Side-chain swaps in a minibinder for a Chryseobacterium sigma-70 protein

The target was an RNA polymerase sigma-70 region 2 domain-containing protein from an unclassified Chryseobacterium.

Target sequence: MTTITTLFSDPELYSLLIKKDREGFDYLYDKYCGLLYGLTLQSSCLKEYSDEIIELTFINIYNSIHLFQNQEIKLNIWMISVLIKTTKDYLDSKNISYTFINGNFPLFSFKLPEEKTVPVHHYLVPAL

Starting binder sequence: ESLAEILERKIAKKISKLFKKGIKNMSKKFLNELDELIEEFVKILEGNSPEYREPQRKIKKRIF

Co-folded model of the target and the binder:
């Protein structure tokens, strides 16, 4: 193999991913894992689950990339949506309730069921 | 505070809004700004972060 570091455009990368090409997924993982992992680590409440959430996120990307066909949405944005859905599903599977509190790391802040909050920002998520 | 930390915090704020409202409720401008921040952040990380490499390798082996 040549020693050329390959940069894939989004269309090239998507073509490799839809074919389940190993090099494409290696590139995707190596490029984006640091970001996604870092985001989970910013939530002190989710540090314990960071490895599992990231593992599930990339498995879901692998299994769901054929559903990414909306050209109005960039690949970056789609992957963030997979991270978000994976996190919600994971927390639901563990019966962990969450809310947004005090402007803390917004993606993964949670509240224990009996904890009272004094929110700095009122981002109201429909609880029902 | 490093540039990477600043970008990560900005990305996290935008992802919070995305988490709450859903992708369909975000403007095209919002999504383009988030995409640009992500691209800038990953360029900084490209080939540089040994501290993430060990956990990343272990996870990668379990997936692939």
């Amino acid at each position: 193999m040549t020693t050329i570091t390959t940069l894939f455009s989004d269309p090239e990368l998507y073509s490799l991913l839809i074919k389940k090409d190993r090099e494409g997924f290696d590139y995707l993982y190596d490029k984006y894992c640091g970001l996604l992992y870092g985001l989970t680590l910013q939530s002190s409440c989710l540090k314990e689950y960071s490895d599992e959430i990231i593992e599930l996120t990339f498995i879901n990307i692998y299994n769901s990339i054929h559903l990414f066909q909306n050209q109005e949405i960039k690949l970056n944005i789609w992957m963030i949506s997979v991270l978000i859905k994976t996190t919600k599903d994971y927390l639901d599977s563990k019966n962990i309730s969450y809310t947004f509190i005090n402007g803390n790391f917004p993606l993964f802040s949670f509240k224990l069921p009996e904890e009272k909050t004094v929110p700095v920002h009122h981002y109201l998520v429909p609880a029902l | 505070e490093s540039l990477a930390e600043i970008l990560e915090r900005k990305i996290a704020k935008k992802i919070s809004k995305l988490f709450k409202k859903g992708i369909k409720n975000m403007s095209k401008k919002f999504l383009n700004e988030l995409d640009e921040l992500i691209e800038e952040f990953v360029k900084i990380l490209e080939g540089n972060s040994p501290e993430y490499r060990e956990p990343q390798r272990k996870i990668k082996k379990r997936i692939f």

All structures and binding outcomes here were predicted by computer, and none was measured.

The first design made the binder swaps L18T, L34F and E39L, and was expected to be a much weaker binder than the start. Originally L18 and L34 lay against target I84 and I77, while E39 formed a salt bridge with target K31 and a hydrogen bond with N76. Leucine can make neither bond, but with no reliable pose for the variant, the loss could not be assigned to one swap.

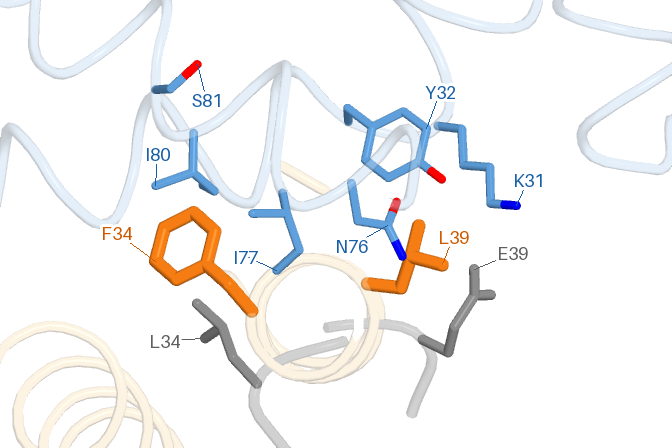
L34F and E39L laid onto the earlier pose near target K31, N76 and I77, with old side chains gray, new ones orange and target residues blue. Here and below, any dashes link polar atoms that lie close in one sampled model; the description keeps to bonds found in a majority of the models.

V42A, in the binder's second helix, was computed to be unfavorable. Valine had rested against target K31 and Y32, whereas alanine met L35 instead. The smaller side chain probably left this spot underfilled, and the starting design remained the current lead.

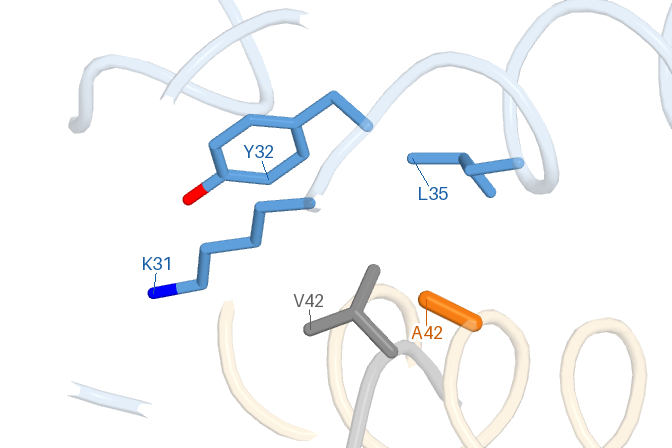
V42A beside target K31, Y32 and L35.

With I63W in the third helix, the design was expected to bind far more weakly. Isoleucine had lain against target E55, and the tryptophan variant could not be placed with confidence. Its large, rigid double ring may have been too bulky for the site.

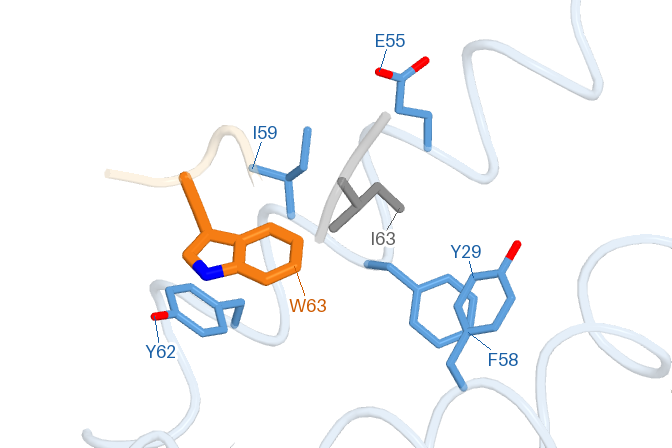
I63W laid onto the earlier pose, near target Y29, E55 and F58.

Combining L18Y, L31K and F64Y was computed to be strongly unfavorable. The binder's L18 and L31 had touched target I84 and I77, and its terminal F64 had met F25 and Y29. Every swap added polarity at a hydrophobic contact, a plausible cost, although no dependable pose emerged to show which mattered.

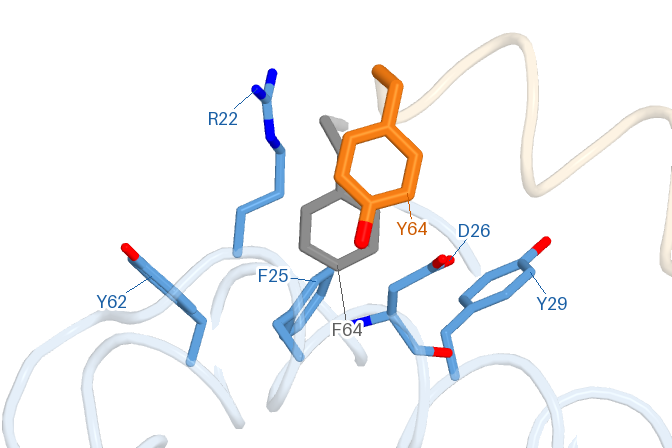
F64Y among target R22, F25 and Y29.

A design carrying D35S, I38M and K60F was also expected to be a much weaker binder, and its position on the target was uncertain. The swaps removed the charges that paired binder D35 with target K74 and binder K60 with target D26 and D30. They also reshaped I38, which had nestled among target L35, N76 and I80. Their effects could not be separated here.

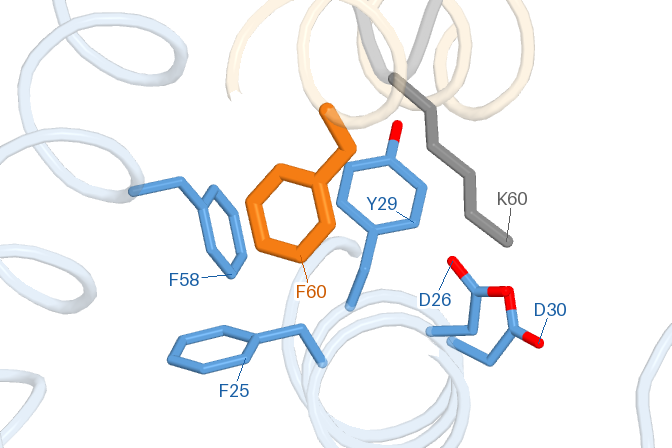
K60F near target D26, Y29 and D30.

K17P, in the first helix, came out as unfavorable in the computation. Neither lysine nor proline made a lasting contact with the target, yet binder L34 lost touch with target I77. Proline lacks the backbone NH that a helix uses for hydrogen bonding, so it may have disturbed the interface by distorting the binder.

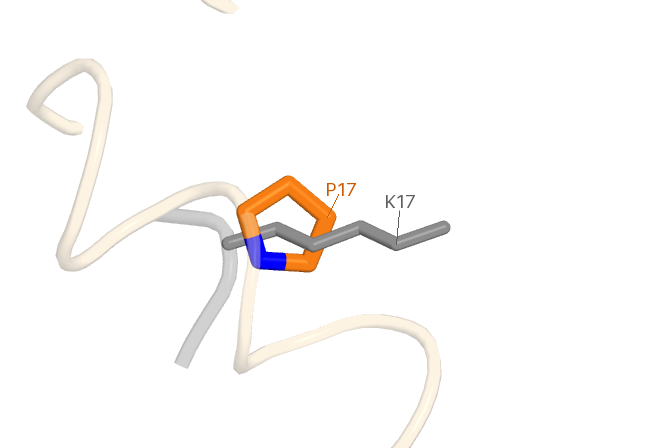
K17P, with the old binder laid onto the new pose and no target residue close enough to draw.

D35S on its own was expected to give a stronger binder. Serine gave up the salt bridge with target K74, but stayed against K74 and I77, kept a hydrogen bond to N76 and added another to it through the backbone. Binder E39 also gained a hydrogen bond to target Y32. A small polar side chain perhaps let the helix settle better here, suggesting that the earlier triple swap had suffered from I38M, K60F or the combination. This design became the current lead, and S35 was carried forward.

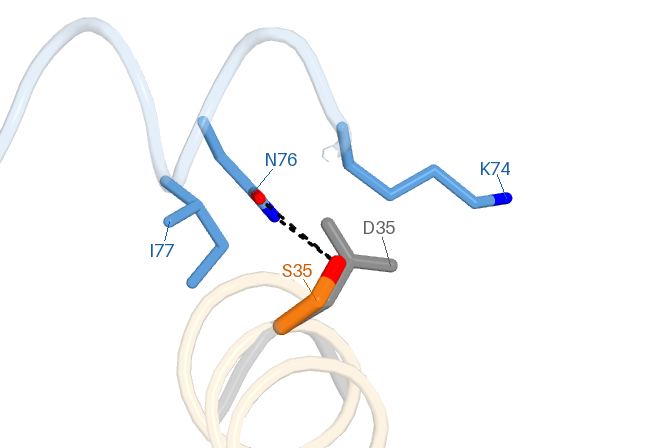
D35S beside target K74, N76 and I77.

Q56V was computed to be about neutral and was not kept. Valine touched target Y29 where glutamine had touched C33, and the backbone hydrogen bond to Y29 survived. A bond made by the main chain can outlast a change of side chain, which may explain the tolerance.

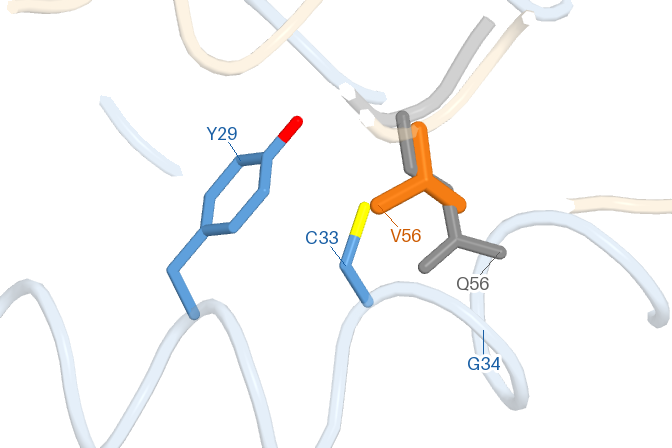
Q56V near target Y29 and C33.

Together, E8L, S16A and F41Y were computed to be favorable. Glutamate at binder position 8 had engaged only target Q42, whereas leucine lost that hydrogen bond but spread across G38, L39 and Q42, a largely nonpolar patch suited to it. A16 only grazed the target, and Y41 kept the contact with target L35. The pose shifted, bringing binder F19 to target L124 and binder Y52 to target G34. L8 offered the most visible explanation, but it was never tested alone. All three swaps passed into the current lead.

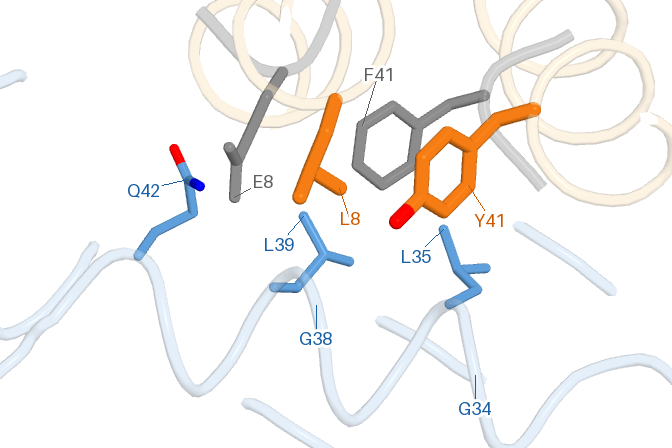
E8L and F41Y along target L35, G38, L39 and Q42.

The design with S35Y, Y52M and R53M was expected to be a far weaker binder than the current lead. Y35 hydrogen-bonded to the backbone of target K74 but lost serine's bonds to N76. M52 gave up tyrosine's contact with target Y37 and its hydrogen bond to the G34 backbone, while M53 merely brushed target D30. The binder also moved, pulling L8 off its patch. Either crowding at position 35 or the missing tyrosine at 52 could have contributed.

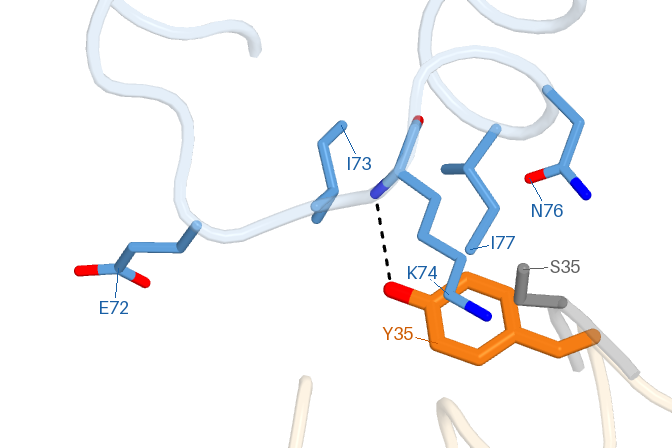
S35Y beside target K74, N76 and I77.

V42A, Q56V and F64L were computed to be unfavorable as a set. A42 lost touch with target L35, V56 kept its backbone bond to target Y29, and L64 met only target R22, leaving F25 and Y29. Since V42A had been unfavorable alone, it might have been enough to account for the result.

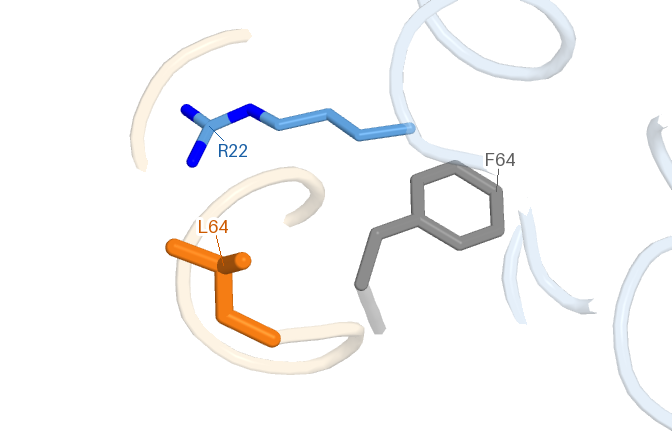
F64L near target R22, with the old binder laid onto the new pose.

I59L left the expected binding essentially unchanged, so the current lead stood. Both isomers lay against target I54 and E55, with leucine trading Y29 for Y37 and D51. This site seemed to accept either shape of a medium-sized aliphatic side chain.

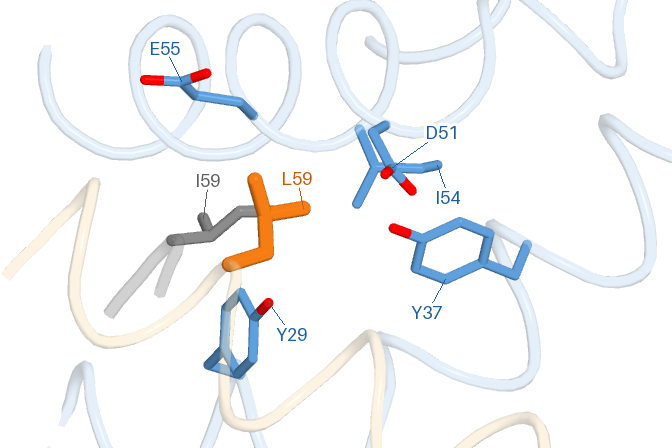
I59L among target Y29, Y37, I54 and E55.

Introducing L8G, K20L and Q56N gave what was expected to be a weaker binder. Glycine, which has no side chain and tends to destabilize helices, abandoned target G38 and L39 and scarcely reached Q42. L20 only skimmed a target loop, and N56 preserved the backbone bond to target Y29, though the pose shifted. The result was consistent with a useful role for L8, without isolating it.

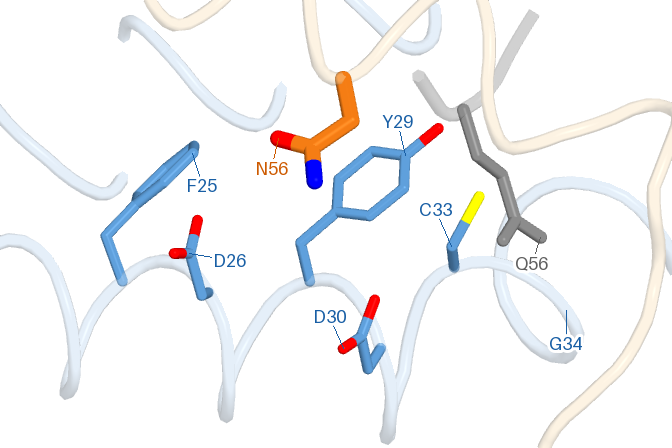
Q56N near target Y29, D30 and C33.

For L8M, A12D and V42A, the computed effect was unfavorable. Methionine covered the same target residues as leucine had. D12 brought a charge to the fringe of target F105 and L107, and A42 kept target Y32 but lost K31 and L35. With V42A present again, neither of the other swaps could be judged harmful.

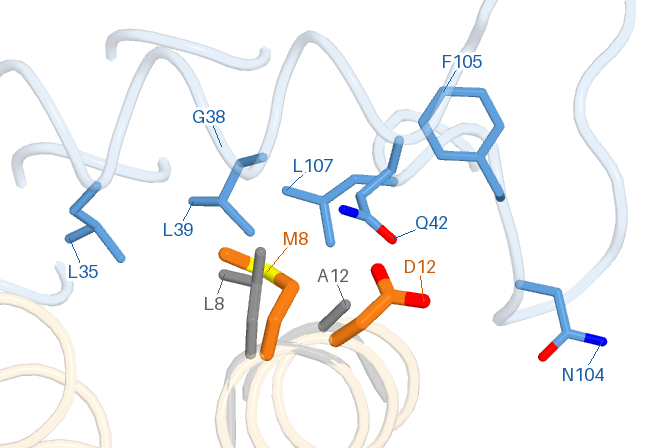
L8M and A12D near target L39, Q42, F105 and L107.

The I15V design was expected to bind about as well as the current lead and was set aside. Isoleucine had touched target I80 and F105, while valine met L39, I80 and I84. This broad hydrophobic surface apparently allowed a slightly smaller side chain to find other partners.

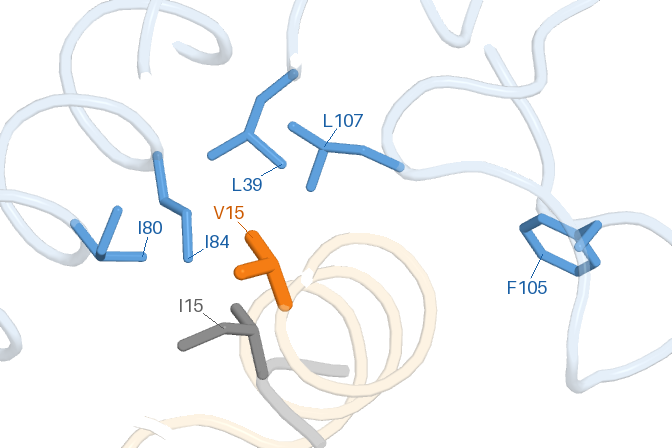
I15V among target L39, I80, I84 and F105.

K20R, R62L and F64T were computed to make little difference overall and were not adopted. Binder position 20 stayed clear of the target. L62 lost arginine's salt bridge with target E55, and T64 lost the contacts with target R22, F25 and Y29 as the pose shifted. The contacts did not explain why this cost so little, but R62 and F64 were apparently less important than they looked.

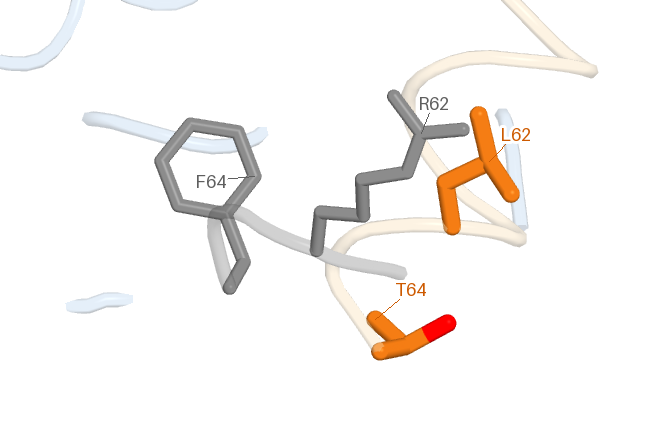
F64T and R62L, with the old binder laid onto the new pose and no target residue close enough to draw.

A weaker binder was expected from L45Y, R53L and I59F. Y45 lost leucine's contact with target G34, which L53 now touched instead. F59 met target D51 and E55 but left Y29 and I54. The aromatic rings may have fitted poorly where aliphatic side chains had sat, although no swap was isolated.

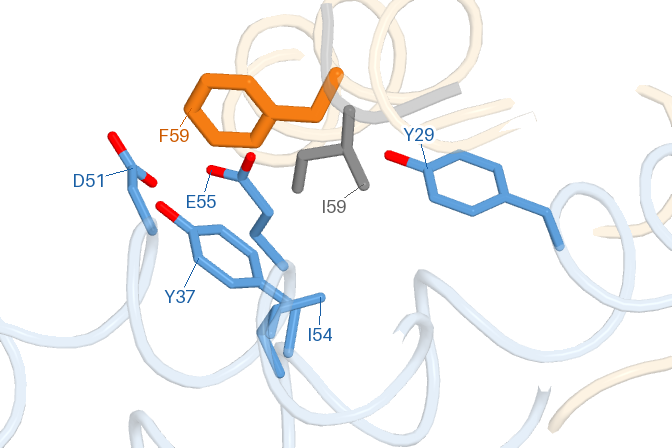
I59F near target Y29, D51, I54 and E55.

The combination of A16V, R53L and I59L was computed to be highly unfavorable. V16 reached target L107, L53 grazed target G34, and L59 met target D51 and I54. The binder shifted, and L8 lost its whole patch. Because I59L alone had been neutral, suspicion fell on the other swaps or their interplay. Valine's branching, for example, might have wedged the first helix out of position.

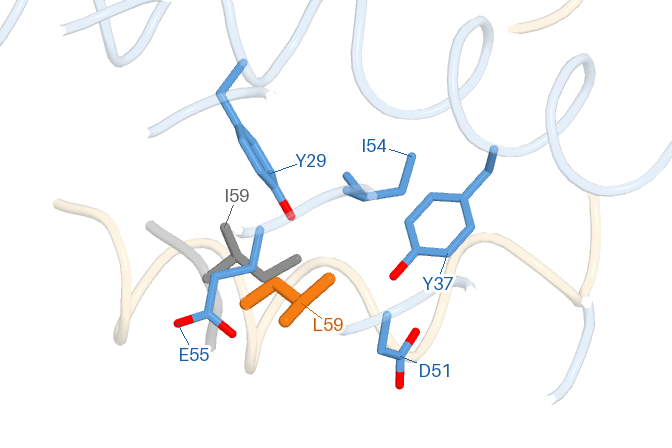
I59L near target Y37, D51 and I54.

The best design overall therefore carried E8L, S16A, D35S and F41Y. It had a confidently modelled interface and was expected to be a much stronger binder than the start.

Final binder sequence: ESLAEILLRKIAKKIAKLFKKGIKNMSKKFLNELSELIEEYVKILEGNSPEYREPQRKIKKRIF

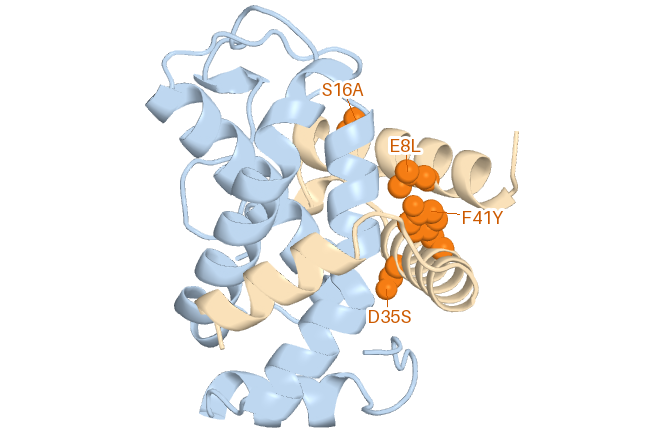
The final complex, with the target pale blue, the binder pale orange and the side chains that differ from the start as orange spheres.

For this target, the predictions favored a hydrophobic face on the binder's first two helices. A leucine-sized side chain at position 8 covered target G38, L39 and Q42, isoleucine or valine at 15 met target I80, and F19 lay against target I84. Binder L34 and I38 covered target I77, and V42 sat against target K31, Y32 and L35. Beside these, the predictions favored a small polar serine at 35, bonding to target N76. The best design also retained E39 opposite target K31 and Y32, Y52 against target G34 and Y37, and K60 opposite target D30, though none was tested alone.

In the third helix, the predictions accepted isoleucine or leucine at 59 near target I54 and glutamine or valine at 56, whose backbone bonded to target Y29. They argued most directly against alanine at 42, tryptophan at 63 and proline at 17 within the first helix. More tentatively, they disfavored bulky replacements at 35 and 59 and changes that took position 8 away from its patch.